Biochemist: The target is 7,8-dihydroneopterin aldolase from an Oscillospiraceae bacterium.

Target sequence: MEECETMTSDRIIIKGLEIFAHHGVLPEEKRDGQYFYLDIELSVDLSAASVSDELGDTINYDEVCRIAGEVMTASVYDLIEKAAGEVCTALLKAFPTVEQVDLTLRKPSAPVCRKVDYAAVRLVRGRI

Starting minibinder: GRGSSSPEFRRILDERKRLAEEYAAKGNKLAEKMPYGLDWIEENPEKYSVEELQFMLDFSREQIEAQQ

Co-folded model of the target and the binder:
Amino acid sequence: MEECETMTSDRIIIKGLEIFAHHGVLPEEKRDGQYFYLDIELSVDLSAASVSDELGDTINYDEVCRIAGEVMTASVYDLIEKAAGEVCTALLKAFPTVEQVDLTLRKPSAPVCRKVDYAAVRLVRGRI
Amino acid sequence: GRGSSSPEFRRILDERKRLAEEYAAKGNKLAEKMPYGLDWIEENPEKYSVEELQFMLDFSREQIEAQQ
């Protein structure tokens, strides 16, 4: 029997959470805003909820989306790295049972010199 | 729901503006940027409860104070 790893492989997954926000270095980005998208994976042990069918045994993903959206819109940052970091911090604080947040913040309208589908940052944050 | 009809909803938005102005006057860079998102919230009040707006205000206050 293989030894238990230090972190569960179970994930709660949210893909493509759309949020209108004003992050960006350029004045017109701050003034006009644009759509950002969050892809969120939460490492959390789901074994109890998978048996009990009790909401109290898992993480409410509607609440995850609400908190992520509120943090994304509560402040205006220059860098999406900062915005993504704040969302990770808030999710770890709000959900004590989450072992790790793996989060990608996508910025499709990034003002770059070549055509891209988006620019993005990916942060992986655990508890220490 | 219709968020902008509540006195509490309006109070929270007004307090957020006041906080931003106070700290921007002290040179706080985060506070200087806070007004940019207010138009979206005011145009989309149905997306926010009073409780959510209060969270956003408290979060912003904490951030601004930590940078001061």
């Amino acid at each position: 029997m293989e030894e238990c790893e230090t972190m569960t492989s179970d994930r709660i997954i949210i893909k493509g959470l759309e949020i209108f926000a004003h992050h960006g270095v350029l004045p017109e980005e701050k003034r006009d805003g644009q759509y950002f998208y969050l892809d969120i994976e939460l490492s959390v042990d789901l074994s109890a909820a998978s048996v009990s069918d009790e909401l109290g045994d898992t993480i409410n993903y509607d609440e995850v989306c609400r908190i992520a959206g509120e943090v994304m819109t509560a402040s205006v940052y220059d860098l999406i790295e900062k915005a993504a970091g704040e969302v990770c911090t808030a999710l770890l604080k709000a959900f004590p049972t989450v072992e790790q947040v793996d989060l990608t913040l996508r910025k499709p309208s990034a003002p770059v010199c070549r055509k891209v589908d988006y620019a993005a940052v990916r942060l992986v944050r655990g508890r220490i | 729901g219709r968020g902008s009809s509540s006195p509490e909803f309006r109070r929270i938005l007004d307090e957020r503006k006041r906080l931003a102005e106070e700290y921007a006057a002290k040179g706080n860079k985060l506070a200087e940027k806070m007004p940019y998102g207010l138009d979206w919230i005011e145009e989309n009040p149905e997306k926010y409860s009073v409780e959510e707006l209060q969270f956003m205000l408290d979060f912003s206050r904490e951030q601004i104070e930590a940078q001061q």

Structural biologist: All structures and binding effects here are computational predictions, not experimental measurements.

Biochemist: What do L30H and K33S in the binder's second helix do together with M56A in its third?

Structural biologist: They are predicted to diminish binding greatly. Originally, binder L30 rests on target Y77, and M56 on target E70, T73 and A74. Binder K33 lies against target K30 and V76 and forms a salt bridge with D78. The variant cannot be placed reliably. Lost charge pairing and nonpolar surface may both matter, so the starting design remains the current lead.

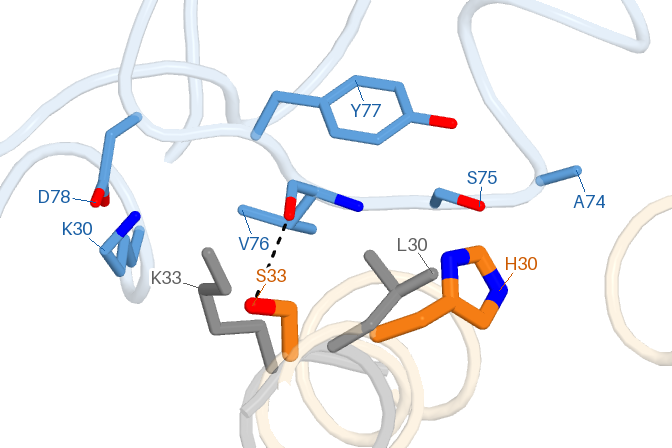
K33S and L30H near target K30, V76, Y77 and D78, with old side chains gray, new ones orange and target residues blue. These views use one predicted model apiece and draw its polar contacts as dashes; the text follows the consensus of the predictions, so the two can differ.

Biochemist: How about E52W, in the third helix?

Structural biologist: That swap is predicted to diminish binding. Binder E52 forms a salt bridge with target R66, though it also sits near the like-charged E70. Tryptophan removes both the attraction and the repulsion, and the pose becomes uncertain. The current lead stays.

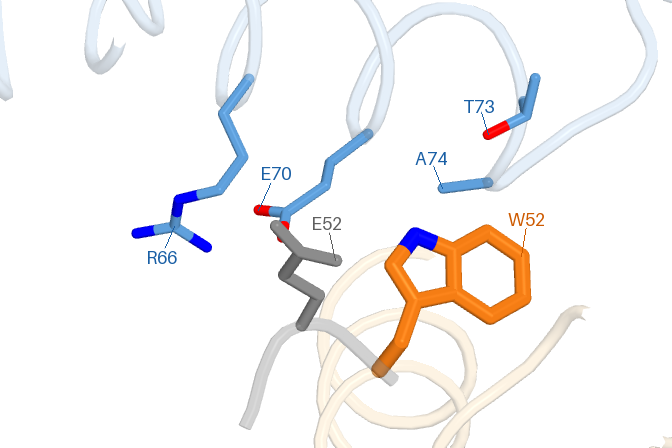
E52W with target R66, E70, T73 and A74.

Biochemist: And Y36L with W40D, in the second helix?

Structural biologist: The pair is predicted to diminish binding sharply. Binder Y36 lies against target H22, K30 and R31, while W40 meets target F20. No dependable pose emerges, perhaps because two broad rings are gone and a charge replaces one of them.

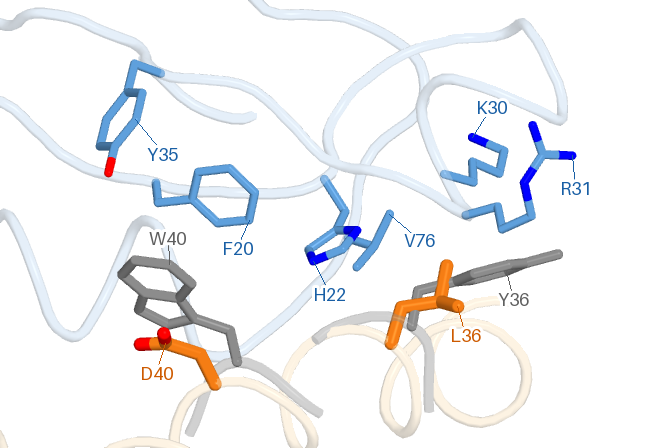
Y36L and W40D near target F20, H22, K30 and R31.

Biochemist: What about L30Y with M56I?

Structural biologist: Binding is predicted to diminish greatly, with no clear docking arrangement. Tyrosine may be too large beside target Y77, or branched isoleucine may follow the target helix at T73 and A74 less well than flexible methionine. The variant cannot separate these possibilities.

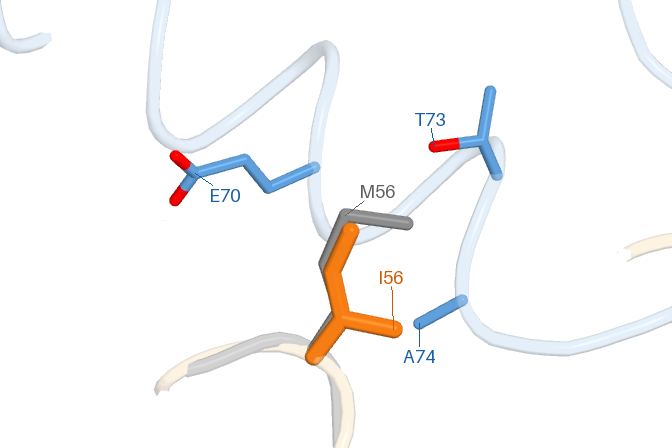
M56I, laid onto the earlier pose, with target E70, T73 and A74.

Biochemist: Suppose we combine K33D, E52D and E62Q?

Structural biologist: Together they are predicted to diminish binding severely, and the placement is unreliable. Aspartate at binder position 33 would face target D78 with a like charge, and the shortened D52 might not reach target R66. Binder E62 only grazes target K93 to begin with.

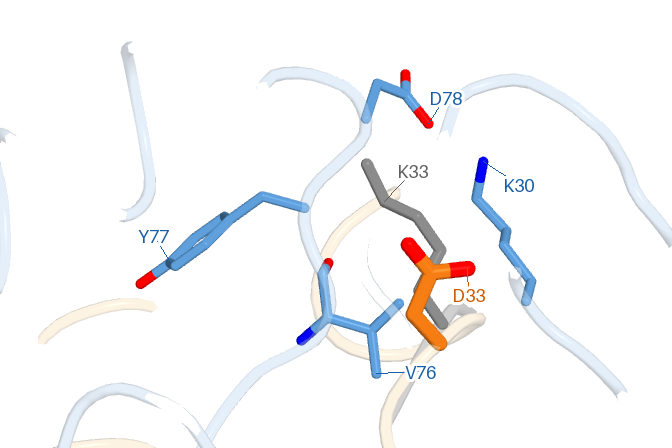
K33D, laid onto the earlier pose, with target K30, V76, Y77 and D78.

Biochemist: What happens with R16D in the first helix, plus E52M?

Structural biologist: This variant is predicted to diminish binding markedly. Binder R16 donates a hydrogen bond to the backbone of target A74, which aspartate cannot do, and methionine cannot pair with target R66. Either could contribute, but there is no trustworthy pose to inspect.

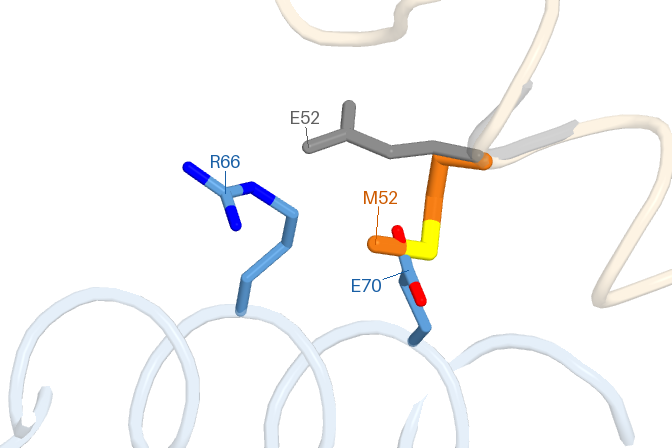
E52M, laid onto the earlier pose, with target R66 and E70.

Biochemist: And Y36V alone?

Structural biologist: Even alone, it is predicted to diminish binding greatly, leaving the pose unresolved. Valine probably cannot span the surface that tyrosine covers across target H22, K30 and R31. Long lysine and arginine side chains offer a flat ring plenty to lean on.

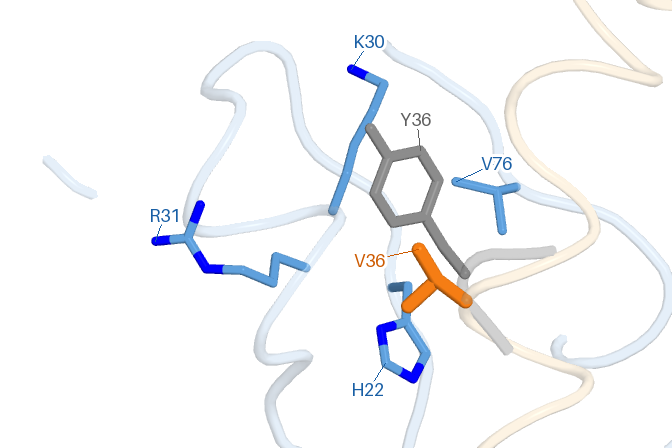
Y36V, laid onto the earlier pose, with target H22, K30, R31 and V76.

Biochemist: What does M34Q do in the second helix?

Structural biologist: It is predicted to leave binding essentially unchanged. Binder M34 has no consistent partner, whereas glutamine touches target S75 and V76 and hydrogen-bonds to the V76 backbone. Binder W40 also gains target H22. However, binder M56 loses target E70, and binder S60 loses its hydrogen bond to the target's A74 backbone. The changes may cancel, and the starting design is still the current lead.

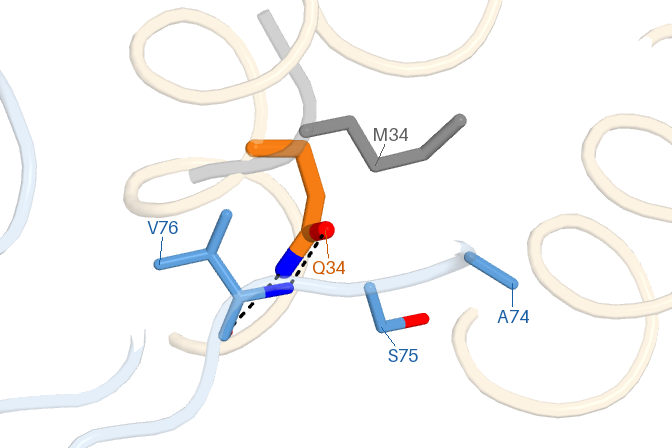
M34Q with target A74, S75 and V76.

Biochemist: How does G37L in the second helix fare with E52W?

Structural biologist: The combination is predicted to boost binding greatly and becomes the current lead. Binder G37 hardly reaches the target, but leucine settles against target A74, S75 and V76. Binder W52 gives up the salt bridge to rest on target T73 and hydrogen-bond to it.

Elsewhere, binder M34 gains target S75, and W40 gains target H22 and D32. Binder R16 loses its backbone hydrogen bond, and M56 leaves target E70 and T73. Since E52W alone fares worse, leucine may fill a gap and support a pose that suits tryptophan, though G37L is untested alone.

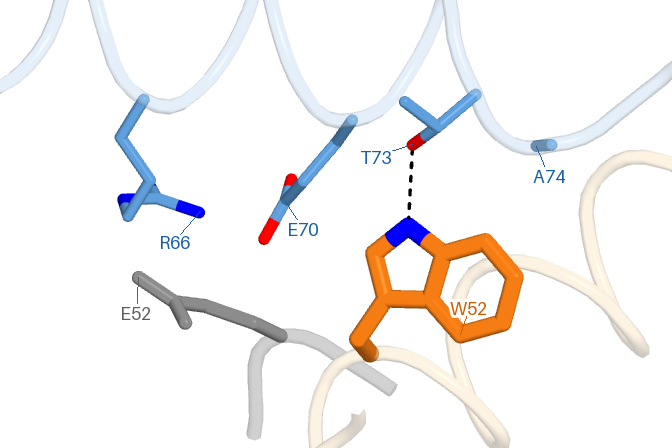
E52W with target R66, E70, T73 and A74.

Biochemist: On that background, what about F55E and Q63I in the third helix?

Structural biologist: They are predicted to diminish binding steeply, with no credible pose. Binder F55 covers target E70, V71 and A74, so glutamate would bring negative charge to a partly nonpolar, partly acidic patch. Isoleucine cannot reproduce the hydrogen bonds from binder Q63 to target Y77 and E86.

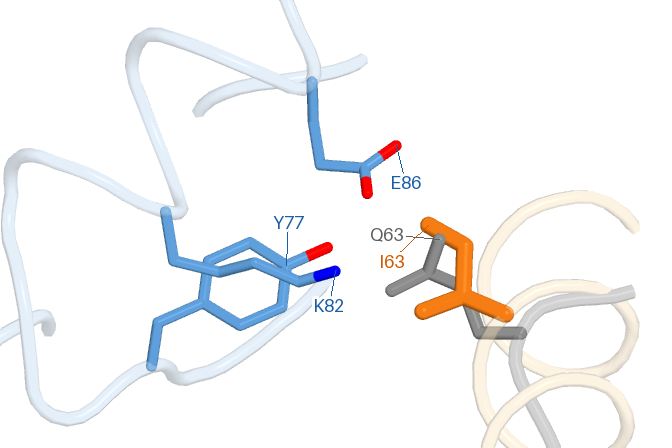
Q63I, laid onto the earlier pose, with target Y77, K82 and E86.

Biochemist: And F59W, in the same helix?

Structural biologist: Binding is predicted to diminish, so the current lead holds. Both rings touch target V71 and A74, and the contacts do not explain the difference.

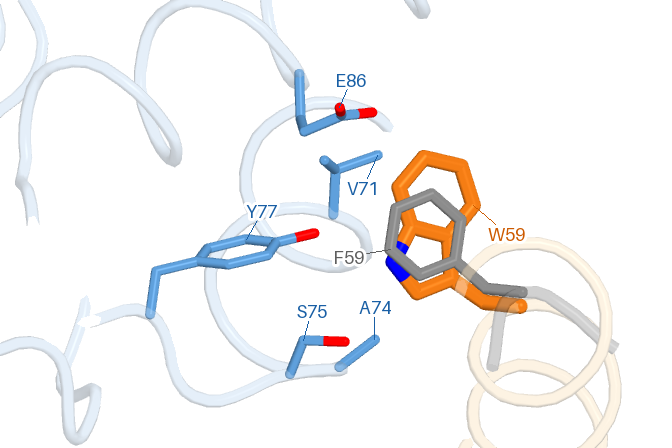
F59W with target V71, A74, S75, Y77 and E86.

Biochemist: What comes of Y36S with Q63A?

Structural biologist: These swaps are predicted to diminish binding substantially, and the docking is uncertain. Serine removes the ring lying on target K30 and R31, while alanine cannot hydrogen-bond to target Y77 or E86. The result fits the earlier Y36V, but does not isolate the role of binder Q63.

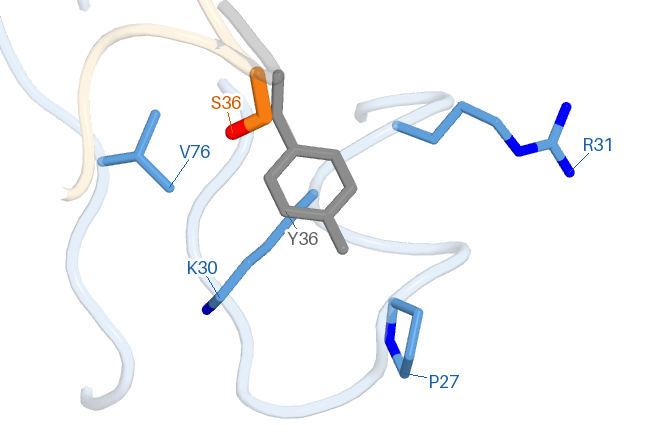
Y36S with target P27, K30, R31 and V76.

Biochemist: What about L57K, in the third helix?

Structural biologist: It is predicted to boost binding, giving a new current lead. Neither residue consistently touches the target, and binder L37 even loses target V76. Lysine might suit an exposed helix position better, but the contacts offer no explanation.

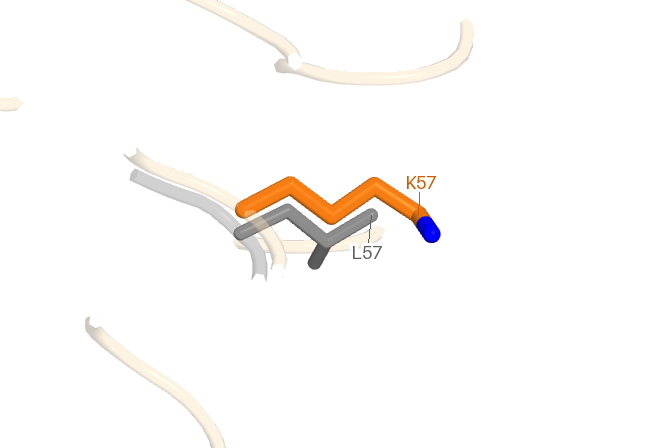
L57K, with no target residue close enough to be drawn.

Biochemist: And R16I and L30I, with S49T in a binder loop?

Structural biologist: The trio is predicted to boost binding, and all three carry forward. Binder I30 rests on target Y77 as leucine does. Binder positions 16 and 49 have no regular partner before or after, and F59 loses target A74. The contacts do not account for the gain, and no single swap can take credit.

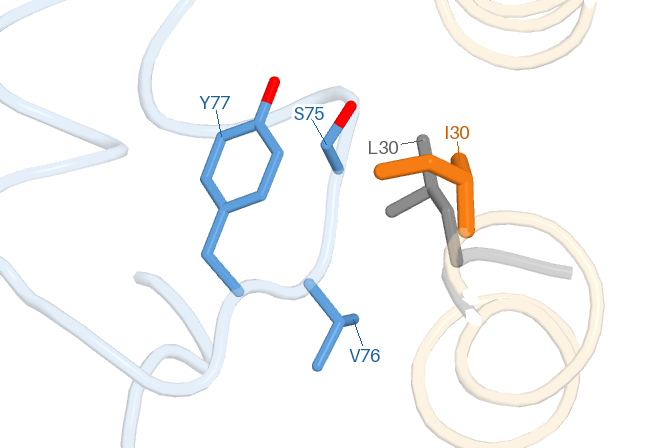
L30I with target S75, V76 and Y77.

Biochemist: How does F55Y fare?

Structural biologist: That swap is predicted to diminish binding, so it is not kept. Tyrosine retains target E70 and A74 but loses V71, although binder L37 regains target V76 and F59 regains target A74. The added hydroxyl may suit this largely nonpolar spot poorly and shift the ring.

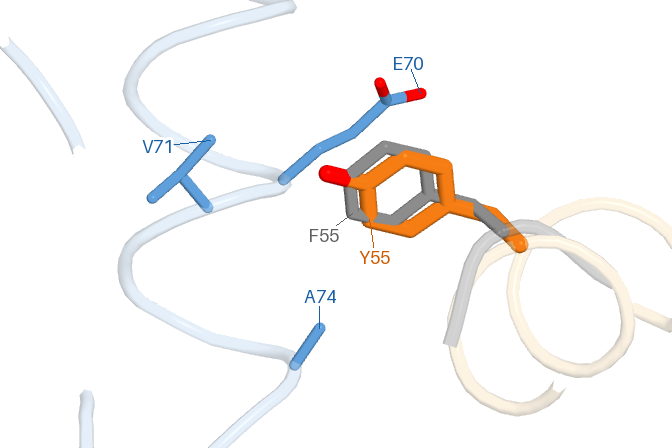
F55Y with target E70, V71 and A74.

Biochemist: What about L37W, F55M and M56E together?

Structural biologist: They are predicted to diminish binding greatly, without a convincing pose. Tryptophan may crowd target A74 and S75, where leucine fits. Methionine removes the ring from target V71, and glutamate puts a charge where binder M56 meets target A74.

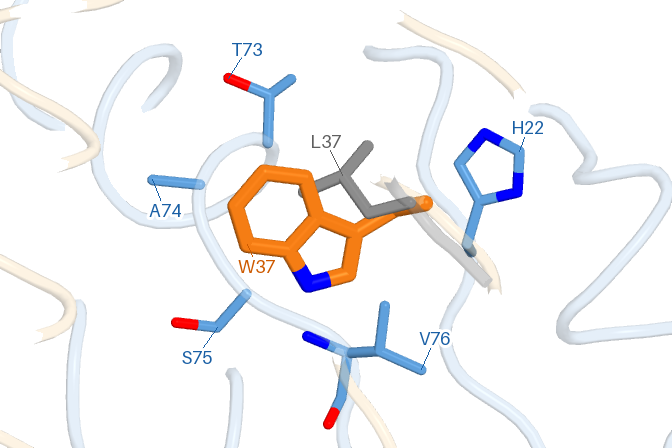
L37W, laid onto the earlier pose, with target H22, T73, A74, S75 and V76.

Biochemist: Which design is best overall?

Structural biologist: The one carrying R16I, L30I, G37L, S49T, E52W and L57K. It is predicted to bind far better than the start, and its interface is modelled with confidence.

Final sequence: GRGSSSPEFRRILDEIKRLAEEYAAKGNKIAEKMPYLLDWIEENPEKYTVEWLQFMKDFSREQIEAQQ

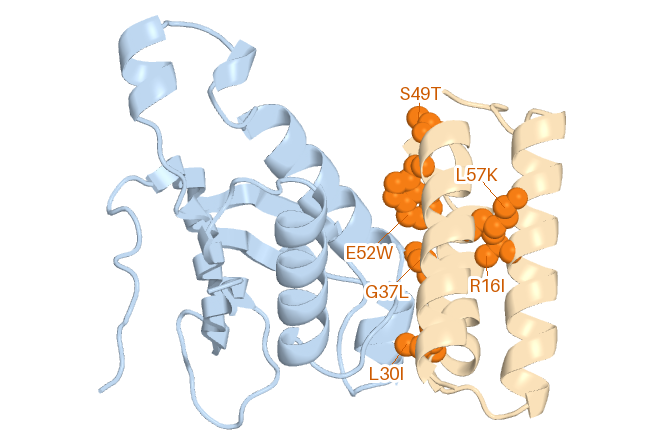
The final complex, with the target pale blue, the binder pale orange and side chains that differ from the start as orange spheres.

Biochemist: So what does this target want from a binder?

Structural biologist: The predictions favor nonpolar coverage of target V71 through Y77. On the binder, that means leucine or isoleucine at 30, leucine at 37, methionine at 56, and phenylalanine at 55 and 59. Tryptophan at 52, against target T73, is favored in company with L37.

Around this patch, the favored design keeps binder Y36 against target K30 and R31, and W40 against target F20, H22 and D32. Binder K33 supplies a positive charge for target D78, and Q63 hydrogen-bonds to target Y77 and E86.

The clearest things to avoid are a small residue at binder position 36, tyrosine at 55 and tryptophan at 59. Acidic residues at 33, 40, 55 or 56 also look unfavorable, though that evidence comes only from combined swaps.